Minibinder design against an HPP family protein from Pseudonocardia oceani

The binder covers a patch of the target made of a short helix, the loop that follows it and a further helical turn. This surface mixes exposed leucines and a methionine with acidic side chains, arginines and a histidine. The target is an HPP family protein from Pseudonocardia oceani, and the sequence shown may be one domain of it.

Target sequence: MRARDVMTAPVLSARAHWPVARAAALMLRSGFTALPVVDEQDRLLGLVTEGDVLADRLLTGGRMRHSVSEVMTVDVLTAPPQLDLAALTRRLVAGGRRVVPVVEHGRLVGIVTRHDLLGTAPDGS

Starting design: MKKEEKELAKKKFYFFRAKIYRKGKRVIEKPNKKNIKKYKKIEKEFLKFLKELEKKGFKGLFEDAKEYFANITKNLNKFIEEKRKKQ

The starting design is an 87-residue minibinder that meets the target with its helices 1 and 3. All structures and outcomes here come from computational prediction of the interface, and none is measured. Each candidate makes one substitution in the current lead, the best design so far, and is compared with it.

1. G24I, in binder helix 1, is predicted to diminish binding sharply. The glycine only grazes target L59, and with isoleucine in its place the complex has no reliable modelled arrangement. A branched side chain probably does not fit where the helix passes so close to the target. The starting design remains the current lead.

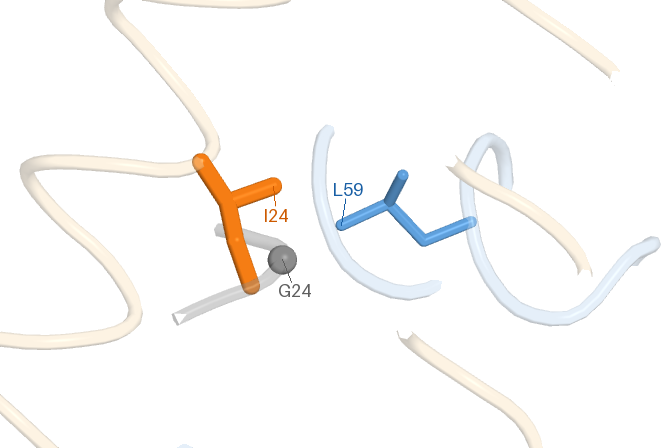
G24I beside target L59, with the old side chain in gray, the new one in orange and target residues in blue. These views use one predicted model apiece and draw its polar contacts as dashes; the description keeps to bonds found in a majority of the models.

2. N75A, in helix 3, brings a large predicted loss. The asparagine lies against target L59 and hydrogen-bonds to the backbone of L59 and T60, where the target's helix ends. Alanine cannot make these bonds, and the binder can no longer be placed with confidence. The amide seems to anchor helix 3, and N75 stays.

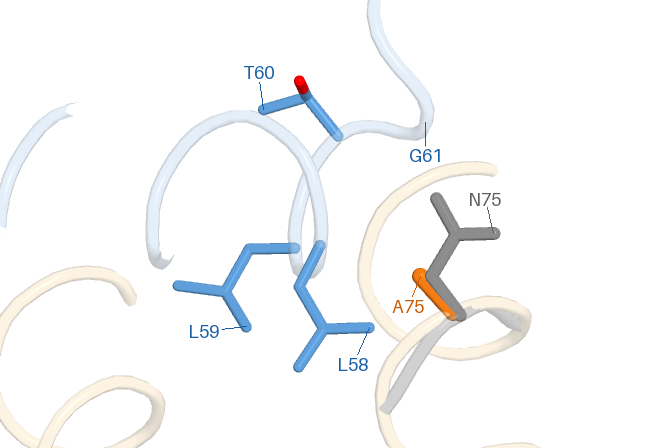
N75A overlaid on the earlier design's pose, with target L58, L59, T60 and G61.

3. With I72V, in helix 3, the binder is predicted to bind more tightly. Both isoleucine and valine rest on target L59, so the differences lie elsewhere. Binder R17 gains a hydrogen bond to the backbone of target R65 and settles against H66 and E70. Meanwhile, binder Y21 loses its hydrogen bond to target D56, and binder K25 loses its packing on D52 and its bond to the V71 backbone. The smaller side chain may let the binder seat a little differently. This candidate becomes the current lead.

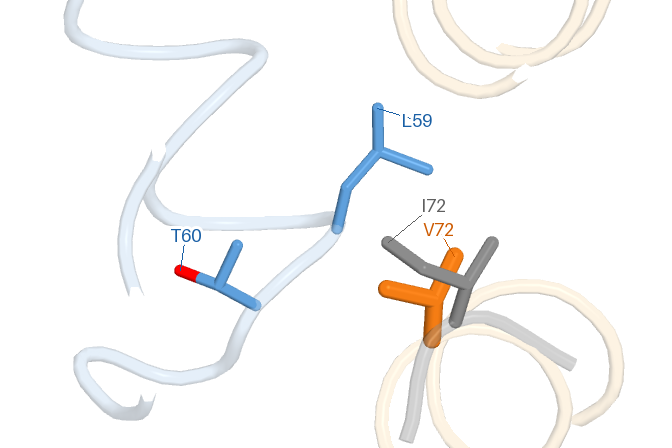
I72V with target L59 and T60.

4. N71M, also in helix 3, is predicted to diminish binding. The asparagine hydrogen-bonds to the backbone of target T60 and R63, whereas methionine only leans on T60 and R65. Binder R17 also loses its packing against target H66. Nonpolar contact appears to be a poor exchange for polar bonds along this loop, and the substitution is dropped.

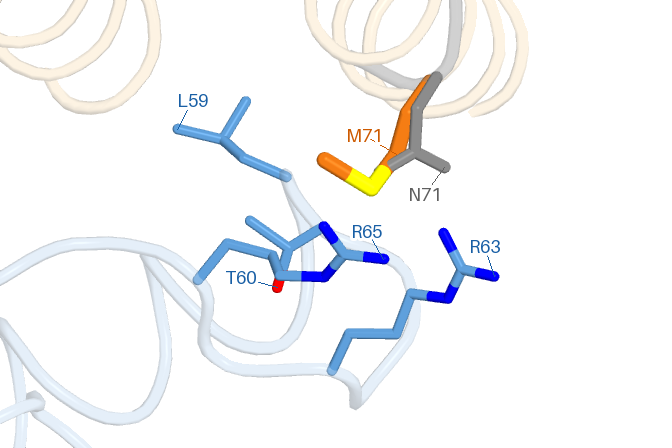
N71M with target L59, T60, R63 and R65.

5. A large predicted loss follows R17H in helix 1. The arginine forms a salt bridge with target E70, hydrogen-bonds to the R65 backbone and lies along H66 and E70. The histidine variant has no dependable docked position. Being shorter and mostly uncharged, histidine probably cannot both reach the loop and pair with the acid. R17 is retained.

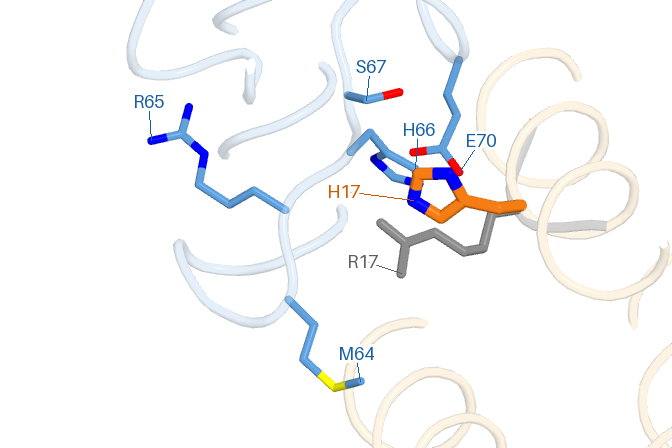
R17H overlaid on the earlier design's pose, with target M64, R65, H66, S67 and E70.

6. The Y68F candidate, altered in helix 3, is predicted to bind far more weakly. The tyrosine sits against target M64 and H66 and hydrogen-bonds to H66. Phenylalanine keeps the ring, yet the model finds no convincing way to dock the binder. Since only the hydroxyl is removed, its bond to H66 is likely to be important. The current lead keeps Y68.

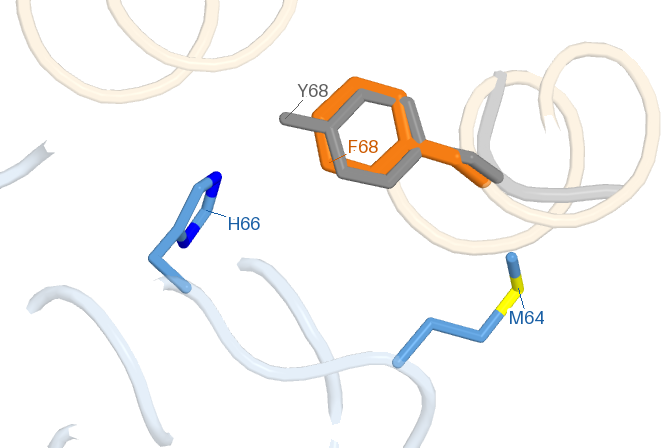
Y68F overlaid on the earlier design's pose, with target M64 and H66.

7. A18K, in helix 1, gives a predicted loss. The alanine touches target E70, but the lysine makes no lasting contact with the target, despite the opposite charge nearby. The binder shifts, bringing its Y21, K25 and I28 against target T60, D52 and L54, respectively. Binder R17 loses its bond to the R65 backbone and its packing on H66 and E70. A small residue may be what lets this part of the helix lie close, and A18 stays.

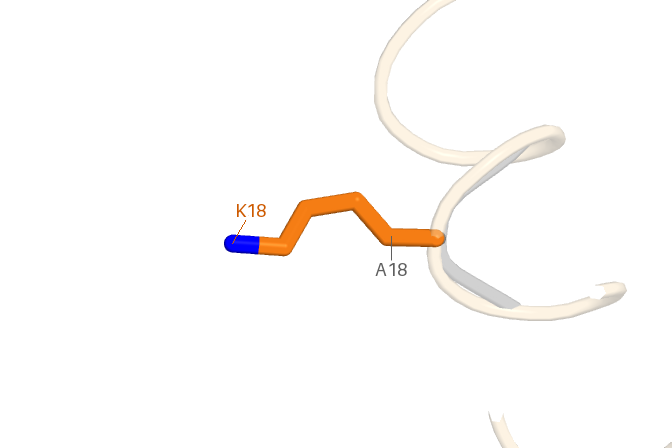
A18K with the old binder overlaid on the new pose, where no target residue is near enough to be drawn.

8. Y21L, in helix 1, is predicted to diminish binding greatly. In the current lead, the tyrosine spreads across target D52, A55, D56, L59, H66 and V71, and hydrogen-bonds to the side chain and backbone of D52. Leucine reaches only L59, H66 and E70, and binder N71 loses its bond to the target R63 backbone. Leucine is probably too small to fill this broad site, and it is not carried forward.

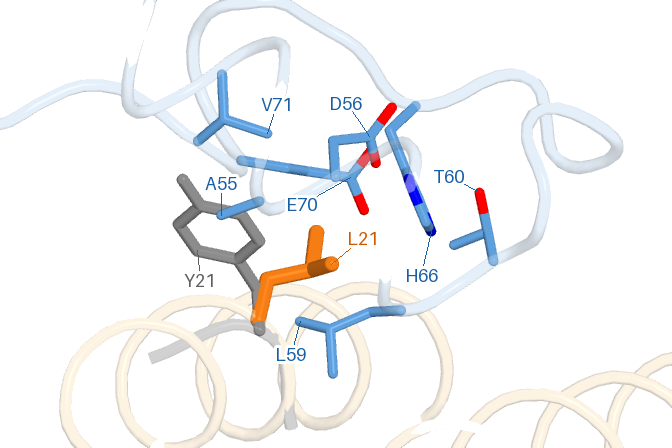
Y21L with target A55, D56, L59, T60, H66, E70 and V71.

9. For L76Y, in helix 3, the predicted loss is large. The leucine is part of the nonpolar cluster around target L59, while the tyrosine has no persistent contact with the target. Its long, rigid ring may not fit the space that leucine occupies. L76 remains.

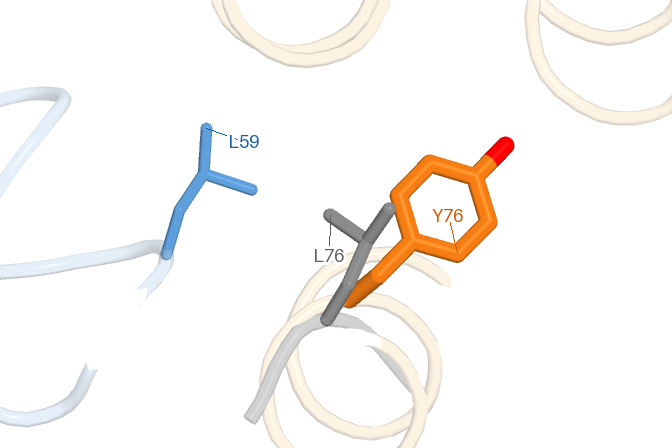
L76Y beside target L59.

10. With N75K, in helix 3, the binder is predicted to bind much more weakly. The asparagine's bonds to the backbone of target L59 and T60 give way to a complex that cannot be modelled reliably. Lysine can donate hydrogen bonds, but it is long, flexible and charged. Together with N75A, this suggests that the site needs a short polar group at just the right distance. N75 is kept again.

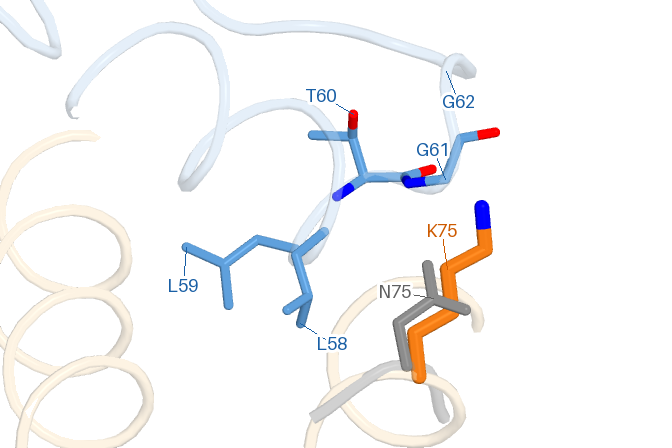
N75K overlaid on the earlier design's pose, with target L58, L59, T60, G61 and G62.

11. E67P, in helix 3, is predicted to diminish binding severely. The glutamate forms a salt bridge with target R63 and rests on M64, and the proline variant yields no trustworthy placement. Proline removes the charge and also tends to disrupt helices, so either effect could be responsible. The current lead keeps E67.

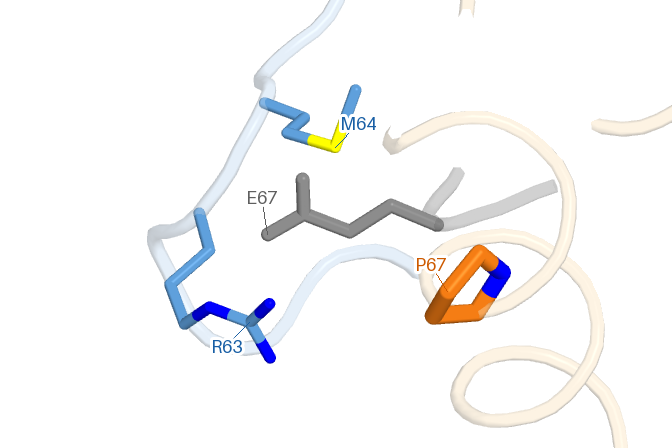
E67P overlaid on the earlier design's pose, with target R63 and M64.

12. F79A, in helix 3, leaves predicted binding about the same. The phenylalanine lies against target L58, which alanine does not consistently reach, and binder I28 also loses contact with target A55. These contacts at the edge of the patch apparently contribute little. With no advantage to the change, F79 stays.

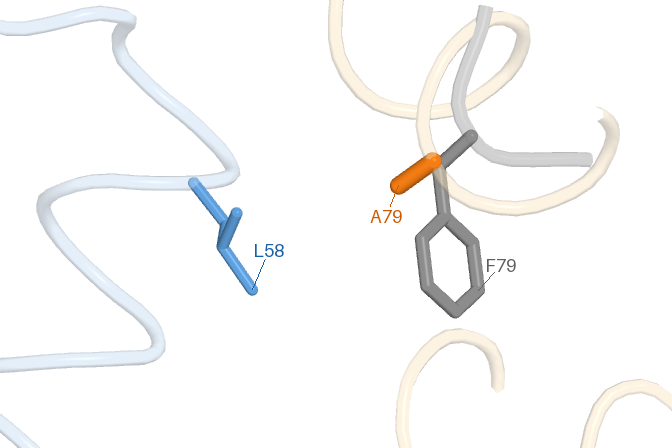
F79A beside target L58.

13. Y21F, in helix 1, is predicted to boost binding. Phenylalanine gives up the tyrosine's hydrogen bonds to target D52 but still covers D52, A55, D56, L59, H66 and V71. Read alongside Y21L, this points to the aromatic ring as the useful feature. The contacts alone do not explain the gain, though burying a hydroxyl may cost more than its bonds return. This candidate, carrying I72V and Y21F, becomes the current lead.

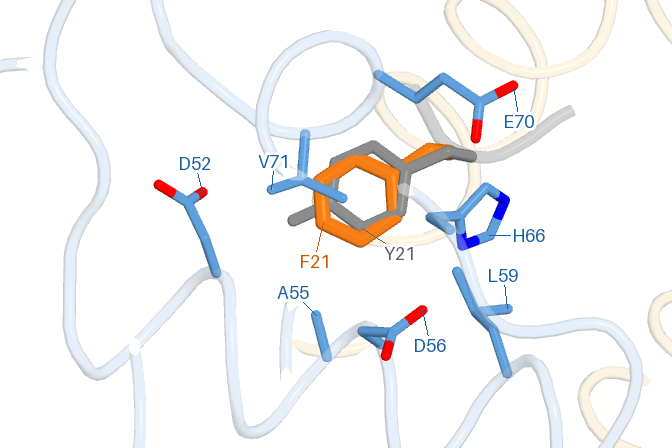
Y21F with target D52, A55, D56, L59, H66, E70 and V71.

14. K25H, in helix 1, produces a large predicted loss. The lysine forms a salt bridge with target D52 and lies against A55. With histidine, the binder's position on the target becomes uncertain. As at binder position 17, histidine probably lacks the reach and steady positive charge to serve the acid opposite. K25 is retained.

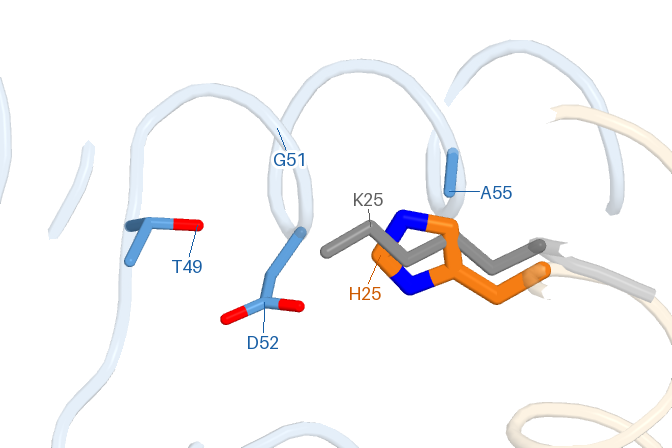
K25H with target T49, G51, D52 and A55.

15. Predicted binding is essentially unchanged by N71E in helix 3. The asparagine hydrogen-bonds to the backbone of target T60 and R63 and to the R63 side chain. Glutamate instead rests on T60 and forms salt bridges with R63 and R65, while binder E67 loses contact with target M64. The new charge pairs seem to offset what is lost, which methionine could not do. The current lead keeps N71.

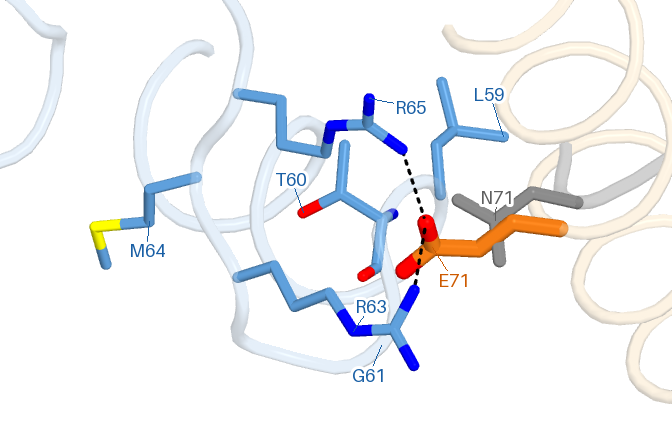
N71E with target L59, T60, G61, R63, M64 and R65.

16. Y14H, in helix 1, gives a predicted gain. The tyrosine only brushes target E70, whereas histidine sits against it and hydrogen-bonds to it. Binder N75 also picks up a bond to the target T60 backbone, a contact seen in earlier designs. The shorter ring probably holds its donor at a better distance from the carboxylate. This candidate becomes the current lead.

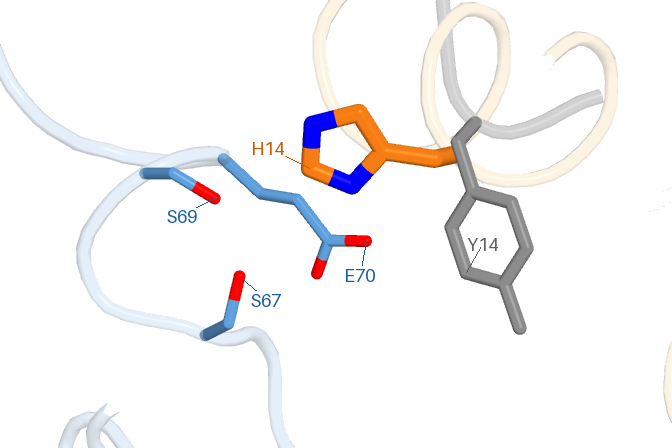
Y14H with target S67, S69 and E70.

The best design overall carries Y14H, Y21F and I72V. It is predicted to bind far more tightly than the starting design, and its interface is modelled with confidence.

Final design: MKKEEKELAKKKFHFFRAKIFRKGKRVIEKPNKKNIKKYKKIEKEFLKFLKELEKKGFKGLFEDAKEYFANVTKNLNKFIEEKRKKQ

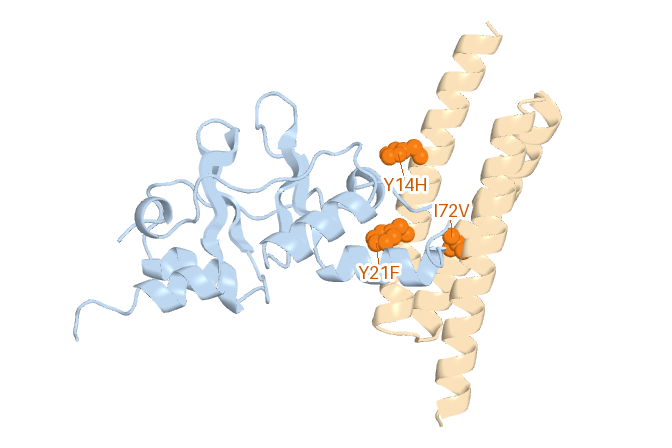
The whole final complex, with the target in pale blue, the binder in pale orange and the side chains that differ from the start as orange spheres.

The predictions favor a closely fitted nonpolar center around target L59. On the binder, that means an aromatic ring at position 21, preferably phenylalanine, with valine at 72 and leucine at 76. Glycine at 24 and alanine at 18 appear to leave room for a close approach. Binder F79, on target L58, can be trimmed with little predicted effect.

Around this center, the predictions favor well-placed polar groups. Long, positively charged R17 and K25 on the binder pair with target E70 and D52, and binder H14 adds a hydrogen bond to E70. On helix 3, N75 holds the backbone at the end of the target's helix, Y68 offers its hydroxyl to target H66, and E67 faces target R63. Position 71 accepts asparagine or glutamate as a partner for the arginine-bearing loop.

The changes to avoid, on these predictions, are added bulk at binder positions 18, 24 and 76, leucine at 21, histidine at 17 or 25, proline at 67, phenylalanine at 68, methionine at 71, and alanine or lysine at 75.